# A nanobody against the pentapeptide repeat protein MfpA

The target was MfpA from Chryseobacterium: MKRTIFEDCILSEVDFSDAILAESSFLNCDLNGSIFNNTNLEKADFRTSFNYSIDPTVNRIKKAKFSIEGSKGLLDKFDIEIY

The starting nanobody, numbered sequentially, was: QVQLQESGGGLVQAGESLRLSCAASGGTFSSYAMGWFRQAPGKEREFVASISASGSRTYAMDFVKGRFTISRDNSKNTLYLQMNSLKPEDTAVYYCAANEIGALSKYKILYSYWGQGTQVTVSS

Predicted starting complex, target first:
């Protein structure tokens, strides 16, 4: 399996459903509107990416890396407000 | 790594149909999402359509919607583009491309393997 590195990319509205992205890195990437469904994100690195919305209940996110600030993108399915 | 070769291009009259094929070798075709792109003279390569690895999901740009159909036959390691109601503005070199991570996307950066292209010319 190839470790893919995206750097400084605009990856808006990409359908990553069923994609294999284990150990991939999204360095400073804009992921606004992109879909993650049944996506393999094990050990993937999102620490410097933004605008993502990833439902933890339908994706494989074991040991994936998020910044504290960006981790709220894992809660979007619940339609909550975080301050 | 996969190698891709397009075929089926040619000269046709406006309103006619053409089917492009893309033969894959040297890899596991059924694990890739696939796409078609095109490039007219003097223009940037533009996305046409993509299809998931299983063939169950497709995405196409509005300018070809209803006229072009992307499909695949994983038993033959072949990707297809059925182009109906062709117009002179469809004249371009058509490229197939493989997305090894399996994402459906219009963005060229997600496609790691490309064919050499096949010319489609539509005369009025």
């Amino acid at each position: 399996m190839k470790r893919t590195i995206f750097e400084d990319c605009i990856l808006s509205e990409v359908d990553f459903s069923d994609a294999i992205l284990a150990e991939s890195s999204f360095l400073n990437c804009d992921l606004n509107g992109s879909i993650f469904n049944n996506t393999n994100l094990e050990k993937a690195d999102f620490r410097t990416s933004f605008n993502y919305s990833i439902d933890p209940t339908v994706n494989r996110i074991k040991k994936a890396k998020f910044s504290i600030e960006g981790s709220k993108g894992l809660l979007d399915k619940f339609d909550i407000e975080i301050y | 790594q996969v190698q891709l070769q397009e075929s089926g291009g040619g000269l046709v009259q406006a309103g006619e149909s053409l089917r492009l094929s893309c033969a894959a070798s040297g890899g596991t075709f059924s694990s890739y999402a696939m796409g078609w792109f095109r490039q007219a003279p003097g223009k940037e390569r533009e996305f046409v359509a993509s299809i998931s690895a299983s063939g169950s999901r497709t995405y196409a740009m509005d300018f070809v919607k209803g006229r072009f159909t992307i499909s695949r036959d994983n038993s033959k390691n072949t990707l297809y583009l059925q182009m109906n109601s062709l117009k002179p503005e469809d004249t371009a070199v058509y490229y197939c491309a493989a997305n090894e991570i399996g994402a459906l996307s219009k963005y060229k950066i997600l496609y790691s393997y490309w064919g050499q292209g096949t010319q489609v010319t539509v005369s009025s």

All structures and outcomes described here were computed predictions, not experimental measurements.

## Salt bridges and the hydrophobic patch

The first variant changed E to D at position 100, in the binder's CDR3 loop, and left the predicted hold on the target about as it was. Both acidic side chains formed a salt bridge with target K2, so the shorter one still reached. The starting design remained the running best.

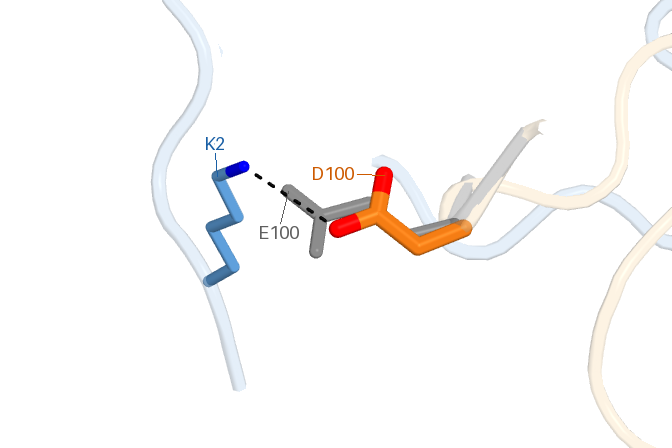
E to D at position 100 beside target K2, with the old side chain gray, the new one orange and the target blue. In every panel, a dashed line is a polar contact in that particular model; only those that persist from model to model count as bonds in the text.

The predicted outcome of L to R at position 110, also in CDR3, was a large loss of engagement. L110 had rested against target F6, L11 and V14, and the variant could not be placed reliably. A long, charged side chain probably suited this hydrophobic patch poorly.

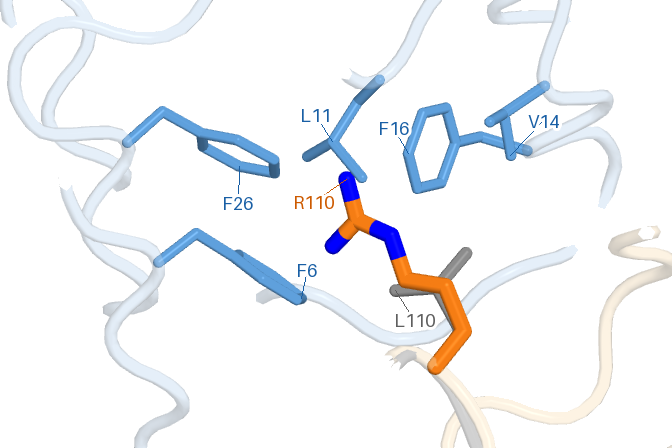
L to R at position 110, laid onto the earlier pose, near target F6, L11 and V14.

Applied to CDR2, R to G at position 57 was predicted to be highly detrimental to binding. R57 had formed salt bridges with target D15 and D18 and a hydrogen bond to the backbone of target S17. Glycine had no side chain to supply these, and no dependable pose emerged.

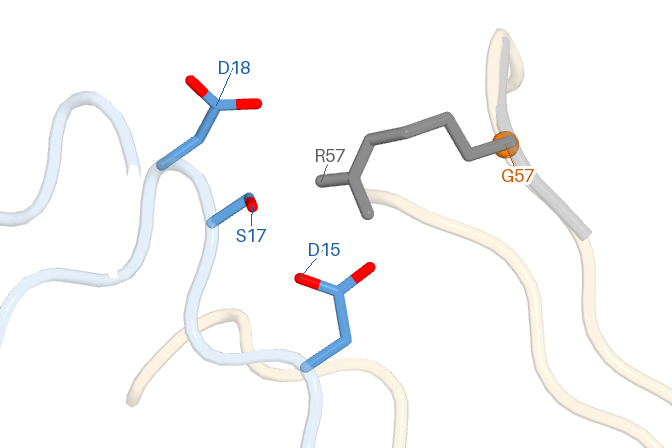
R to G at position 57, with target D15, S17 and D18.

Y to G at position 107, in CDR3, counted as a neutral mutation for predicted binding. Y107 had lain against target L11, S12 and V14 and hydrogen-bonded to the S12 backbone. Glycine kept no steady contact, but binder K106 gained a salt bridge with target E13, which may have compensated. The mutation was not kept.

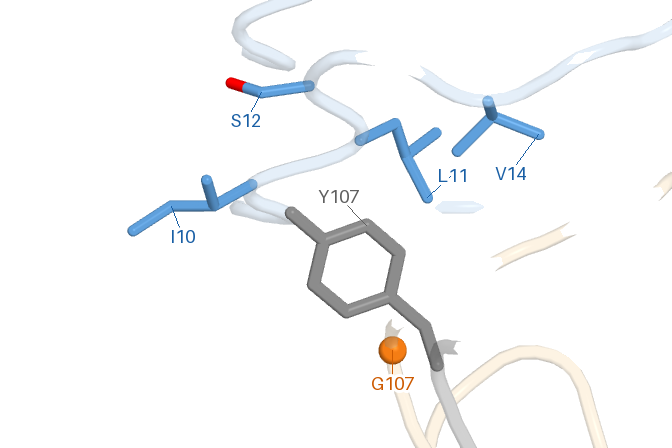
Y to G at position 107, with target I10, L11, S12 and V14.

Swapping R to H at position 57 left a much weaker predicted binder, with an uncertain pose. Histidine, shorter than arginine and mostly uncharged at neutral pH, was presumably a poor partner for target D15 and D18.

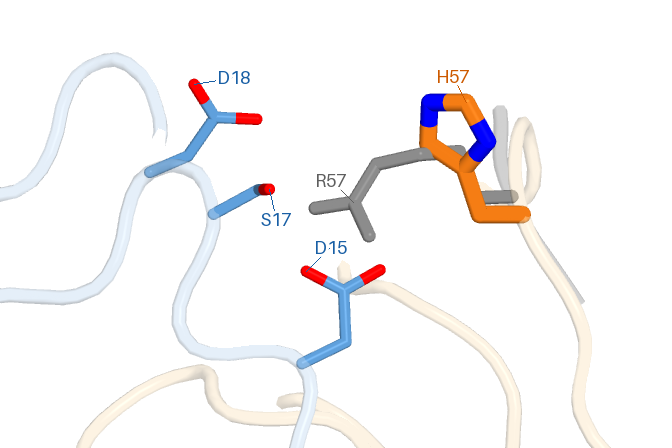
R to H at position 57, with target D15, S17 and D18.

## CDR3 along the target's loops

When the binder took on S to L at position 105, the result was a large predicted loss of binding. The small serine had sat against target V14. Leucine might seem a natural partner for valine, but the variant had no reliable placement, perhaps because there was too little room.

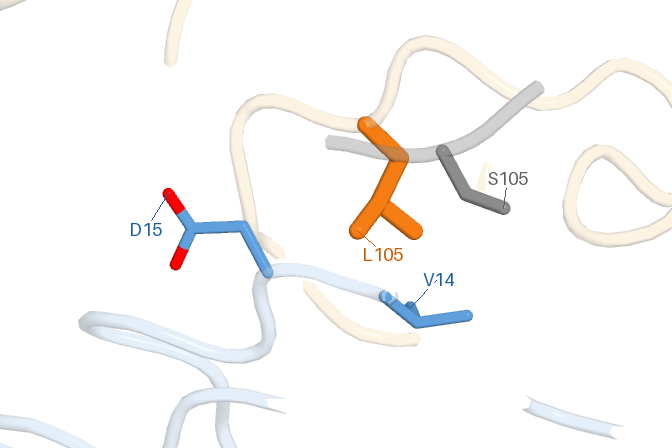
S to L at position 105, with target V14 and D15.

Together, I to M at position 101 and Y to D at position 107 left the modelled hold far looser than that of the running best. I101 had contacted target F6 and L21 while its backbone hydrogen-bonded to that of target I20. The new pose was unresolved. Either the more flexible methionine or a charge near target L11 and V14 could have been responsible.

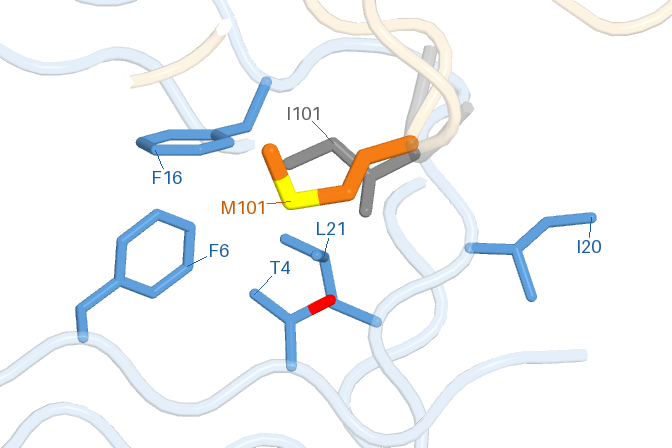
I to M at position 101, with target F6, F16, I20 and L21.

The outcome of L to S at position 110 was essentially no change in predicted engagement. Serine only grazed target F6 and L11 and lost V14, but binder K106 paired with target E13, Y107 reached target I10, and I109 settled against target C9. These gains may have offset the missing leucine. The running best kept L110.

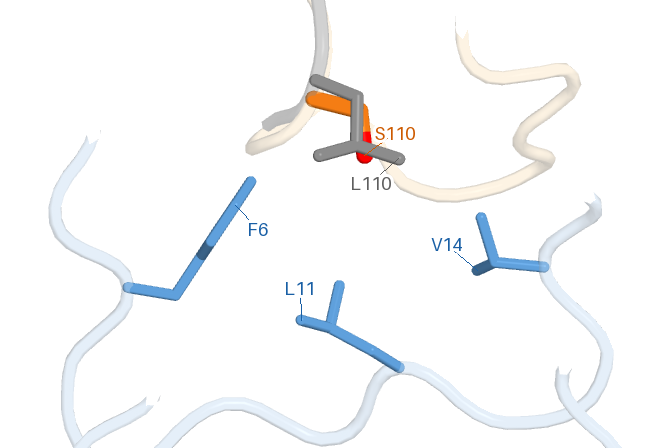
L to S at position 110, with target F6, L11 and V14.

G to F at position 102 was predicted to be detrimental to binding. Glycine had only brushed target S17 and A19, and the variant gave no trustworthy pose. The ring may have crowded the target or altered the shape of the binder's loop.

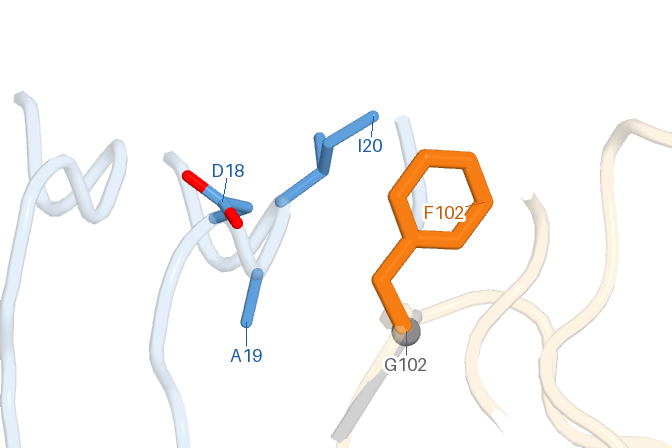
G to F at position 102, with target D18, A19 and I20.

R to W at position 57 with I to V at position 101 amounted to a severe downgrade in predicted binding. Tryptophan lacked the charge that had paired with target D15 and D18, and valine offered less reach toward target F6 and L21. The complex was poorly defined, and although earlier variants cast suspicion on position 57, the two effects could not be separated.

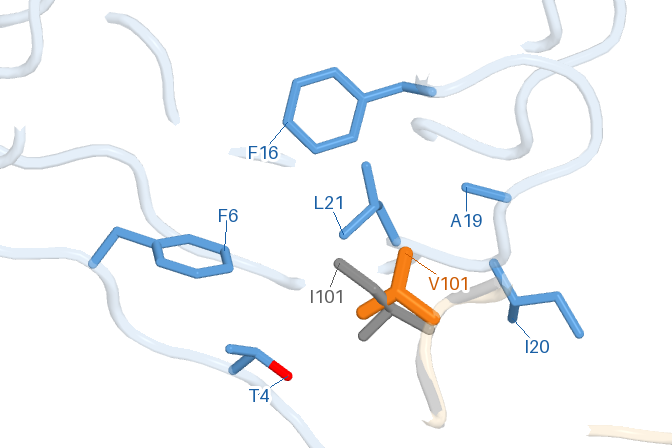
I to V at position 101, laid onto the earlier pose, near target F6, I20 and L21.

Swapping I to M at position 109 left an about equally good predicted binder. Isoleucine had skimmed target C9 and L11, whereas methionine lay firmly against both, and binder Y107 picked up target I10. The added contact brought no evident benefit, and the mutation was not carried forward.

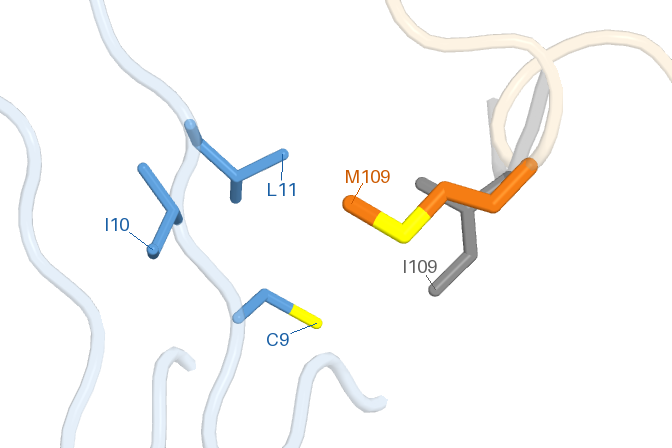
I to M at position 109, with target C9, I10 and L11.

When the binder took on E to Y at position 100 and Y to K at position 107, the result was a predicted loss of binding. The first mutation removed the acid facing target K2, and the second replaced the ring beside target L11 and V14 with a charge. No clear pose emerged, and either could have contributed.

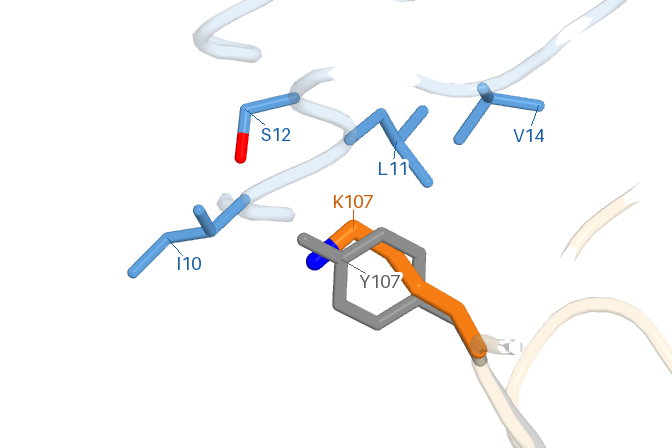
Y to K at position 107, with target I10, L11, S12 and V14.

L to F at position 104 left the computed hold looser. L104 had leaned on target D15, and their backbones had shared a hydrogen bond. The bulkier ring may have disturbed that pairing, though the variant's placement was too uncertain to tell.

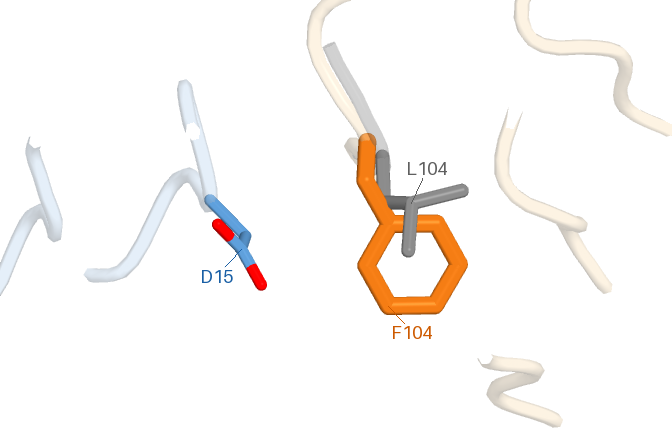
L to F at position 104, with target D15.

The outcome of G to P at position 102 together with S to G at position 105 was a large improvement in predicted engagement. This variant became the running best. P102 touched target A19 only lightly, and G105 gave up the serine's contact with target V14. Binder Y107 gained target I10, while R57 lost its hydrogen bond to target S17.

These contacts did not explain the gain. Proline restricts a backbone and glycine permits unusual turns, so the pair may have favored a loop shape that fitted the target. Neither mutation was tried alone.

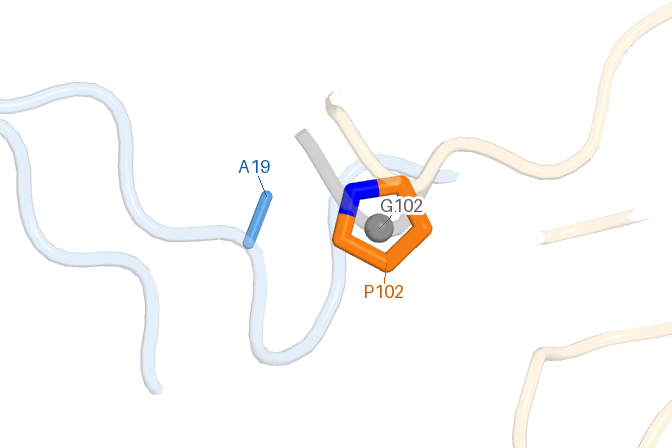
G to P at position 102, with target A19.

## The flanks of CDR3 and the CDR2 contact

Applied to the new running best, Y to I at position 107 with Y to W at position 113 was predicted to be highly detrimental to binding. Y107 had covered target I10, L11, S12 and V14, whereas Y113 had made no lasting contact. The variant could not be positioned with confidence. Branching at 107 or bulk at 113 might have distorted CDR3.

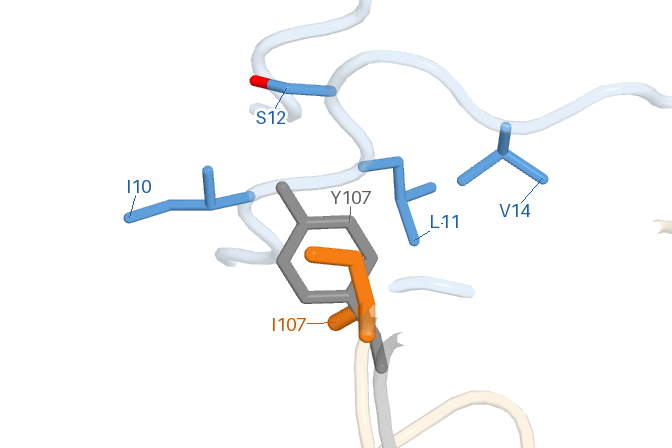
Y to I at position 107, with target I10, L11, S12 and V14.

E to D at position 100, now alongside P102 and G105, counted as an upgrade to predicted binding and was carried into the running best. Aspartate kept the salt bridge with target K2 and also nestled against that residue. The same mutation had been neutral in the starting design, suggesting that its value depended on the surrounding loop.

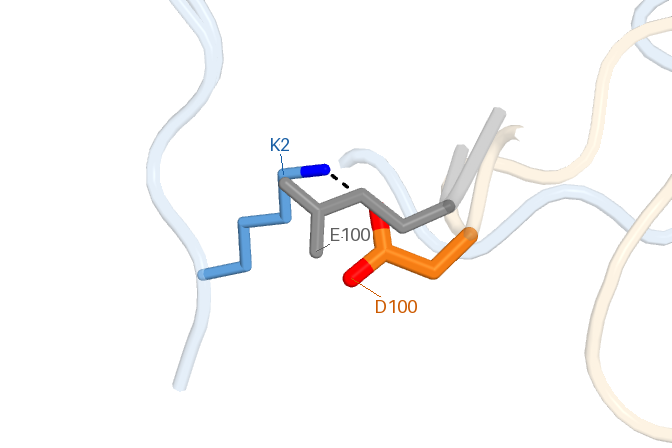
E to D at position 100, with target K2.

Swapping Y to S at position 107 and L to R at position 110 left a far weaker predicted binder, with no settled pose. The mutations removed both the ring spanning target I10, L11, S12 and V14 and the leucine against target F6 and V14. Arginine alone had been damaging at 110 in the starting design, making it a plausible cause here.

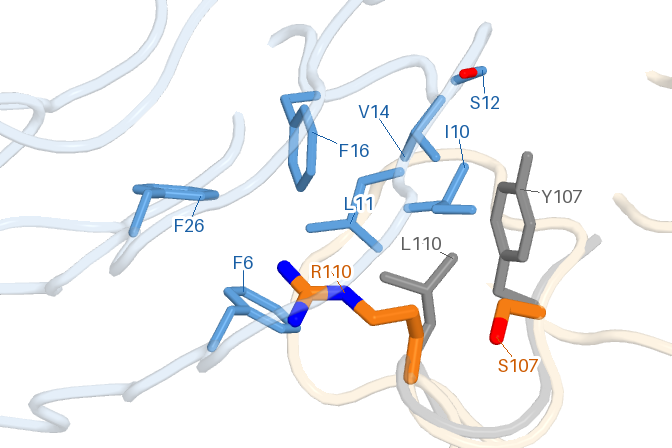
Y to S at position 107 and L to R at position 110, laid onto the earlier pose, near target F6, L11, S12 and V14.

When the binder took on R to K at position 57 and L to Q at position 110, the result was a large predicted loss of binding. Lysine retained the charge facing target D15 but lacked arginine's broad hydrogen-bonding group, while glutamine brought a polar amide to the site beside target F6 and V14. The pose was uncertain, and neither mutation could be singled out.

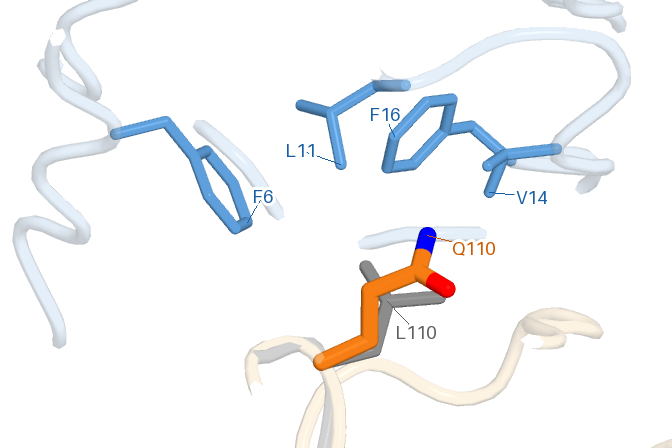
L to Q at position 110, laid onto the earlier pose, near target F6, L11, V14 and F16.

R to K at position 57 with P to L at position 102 left the predicted hold far looser. K57 preserved the salt bridge with target D15. L102 lay against target I20 where proline had met A19, and binder I101 shifted from target F16 to F6. Losing proline may have rearranged the loop, but lysine could also have contributed despite its salt bridge.

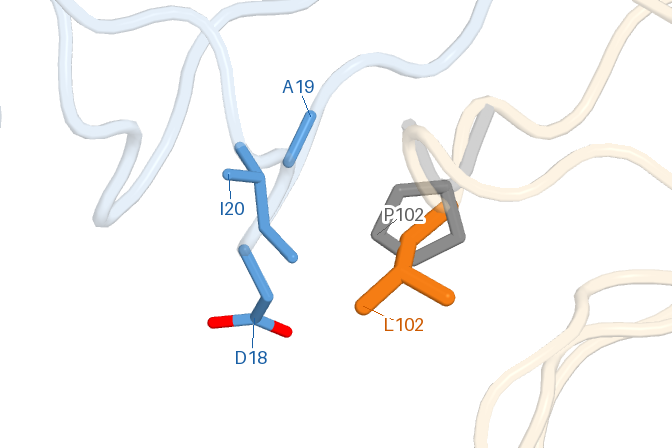
P to L at position 102, with target D18, A19 and I20.

## The interface as a whole

The best design combined E to D at position 100, G to P at position 102 and S to G at position 105. It was predicted to bind far better than the start, and its interface was modelled with moderate confidence.

Its sequence was: QVQLQESGGGLVQAGESLRLSCAASGGTFSSYAMGWFRQAPGKEREFVASISASGSRTYAMDFVKGRFTISRDNSKNTLYLQMNSLKPEDTAVYYCAANDIPALGKYKILYSYWGQGTQVTVSS

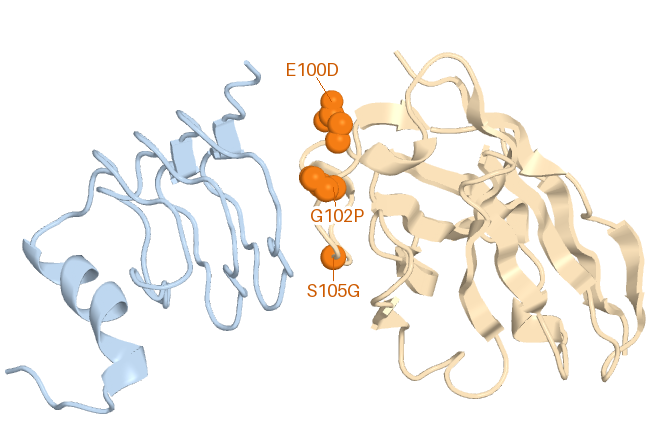
The final complex, with the target pale blue, the binder pale orange and the side chains that differ from the start as orange spheres.

The predictions favored arginine at binder position 57, opposite target D15, and an acid at 100, opposite target K2. They strongly favored proline at 102 paired with glycine at 105, and in that setting aspartate was the better acid.

Nonpolar and aromatic side chains carried much of the remaining interface: I101 against target F16 and L21, A103 against target F16, I109 against target F6 and C9, L110 against target F6 and V14, and Y107 across target I10, L11, S12 and V14. The backbones of binder I101 and L104 hydrogen-bonded to those of target I20 and D15. Glycine at 107 and serine at 110 were each tolerated in the starting design, so those contacts appeared replaceable.

The predictions disfavored replacing R57, placing arginine at 110, or adding bulk through phenylalanine at 102 or 104 or leucine at 105. Overall, they seemed to reward matched charges and a suitable CDR3 shape more than extra side-chain contact.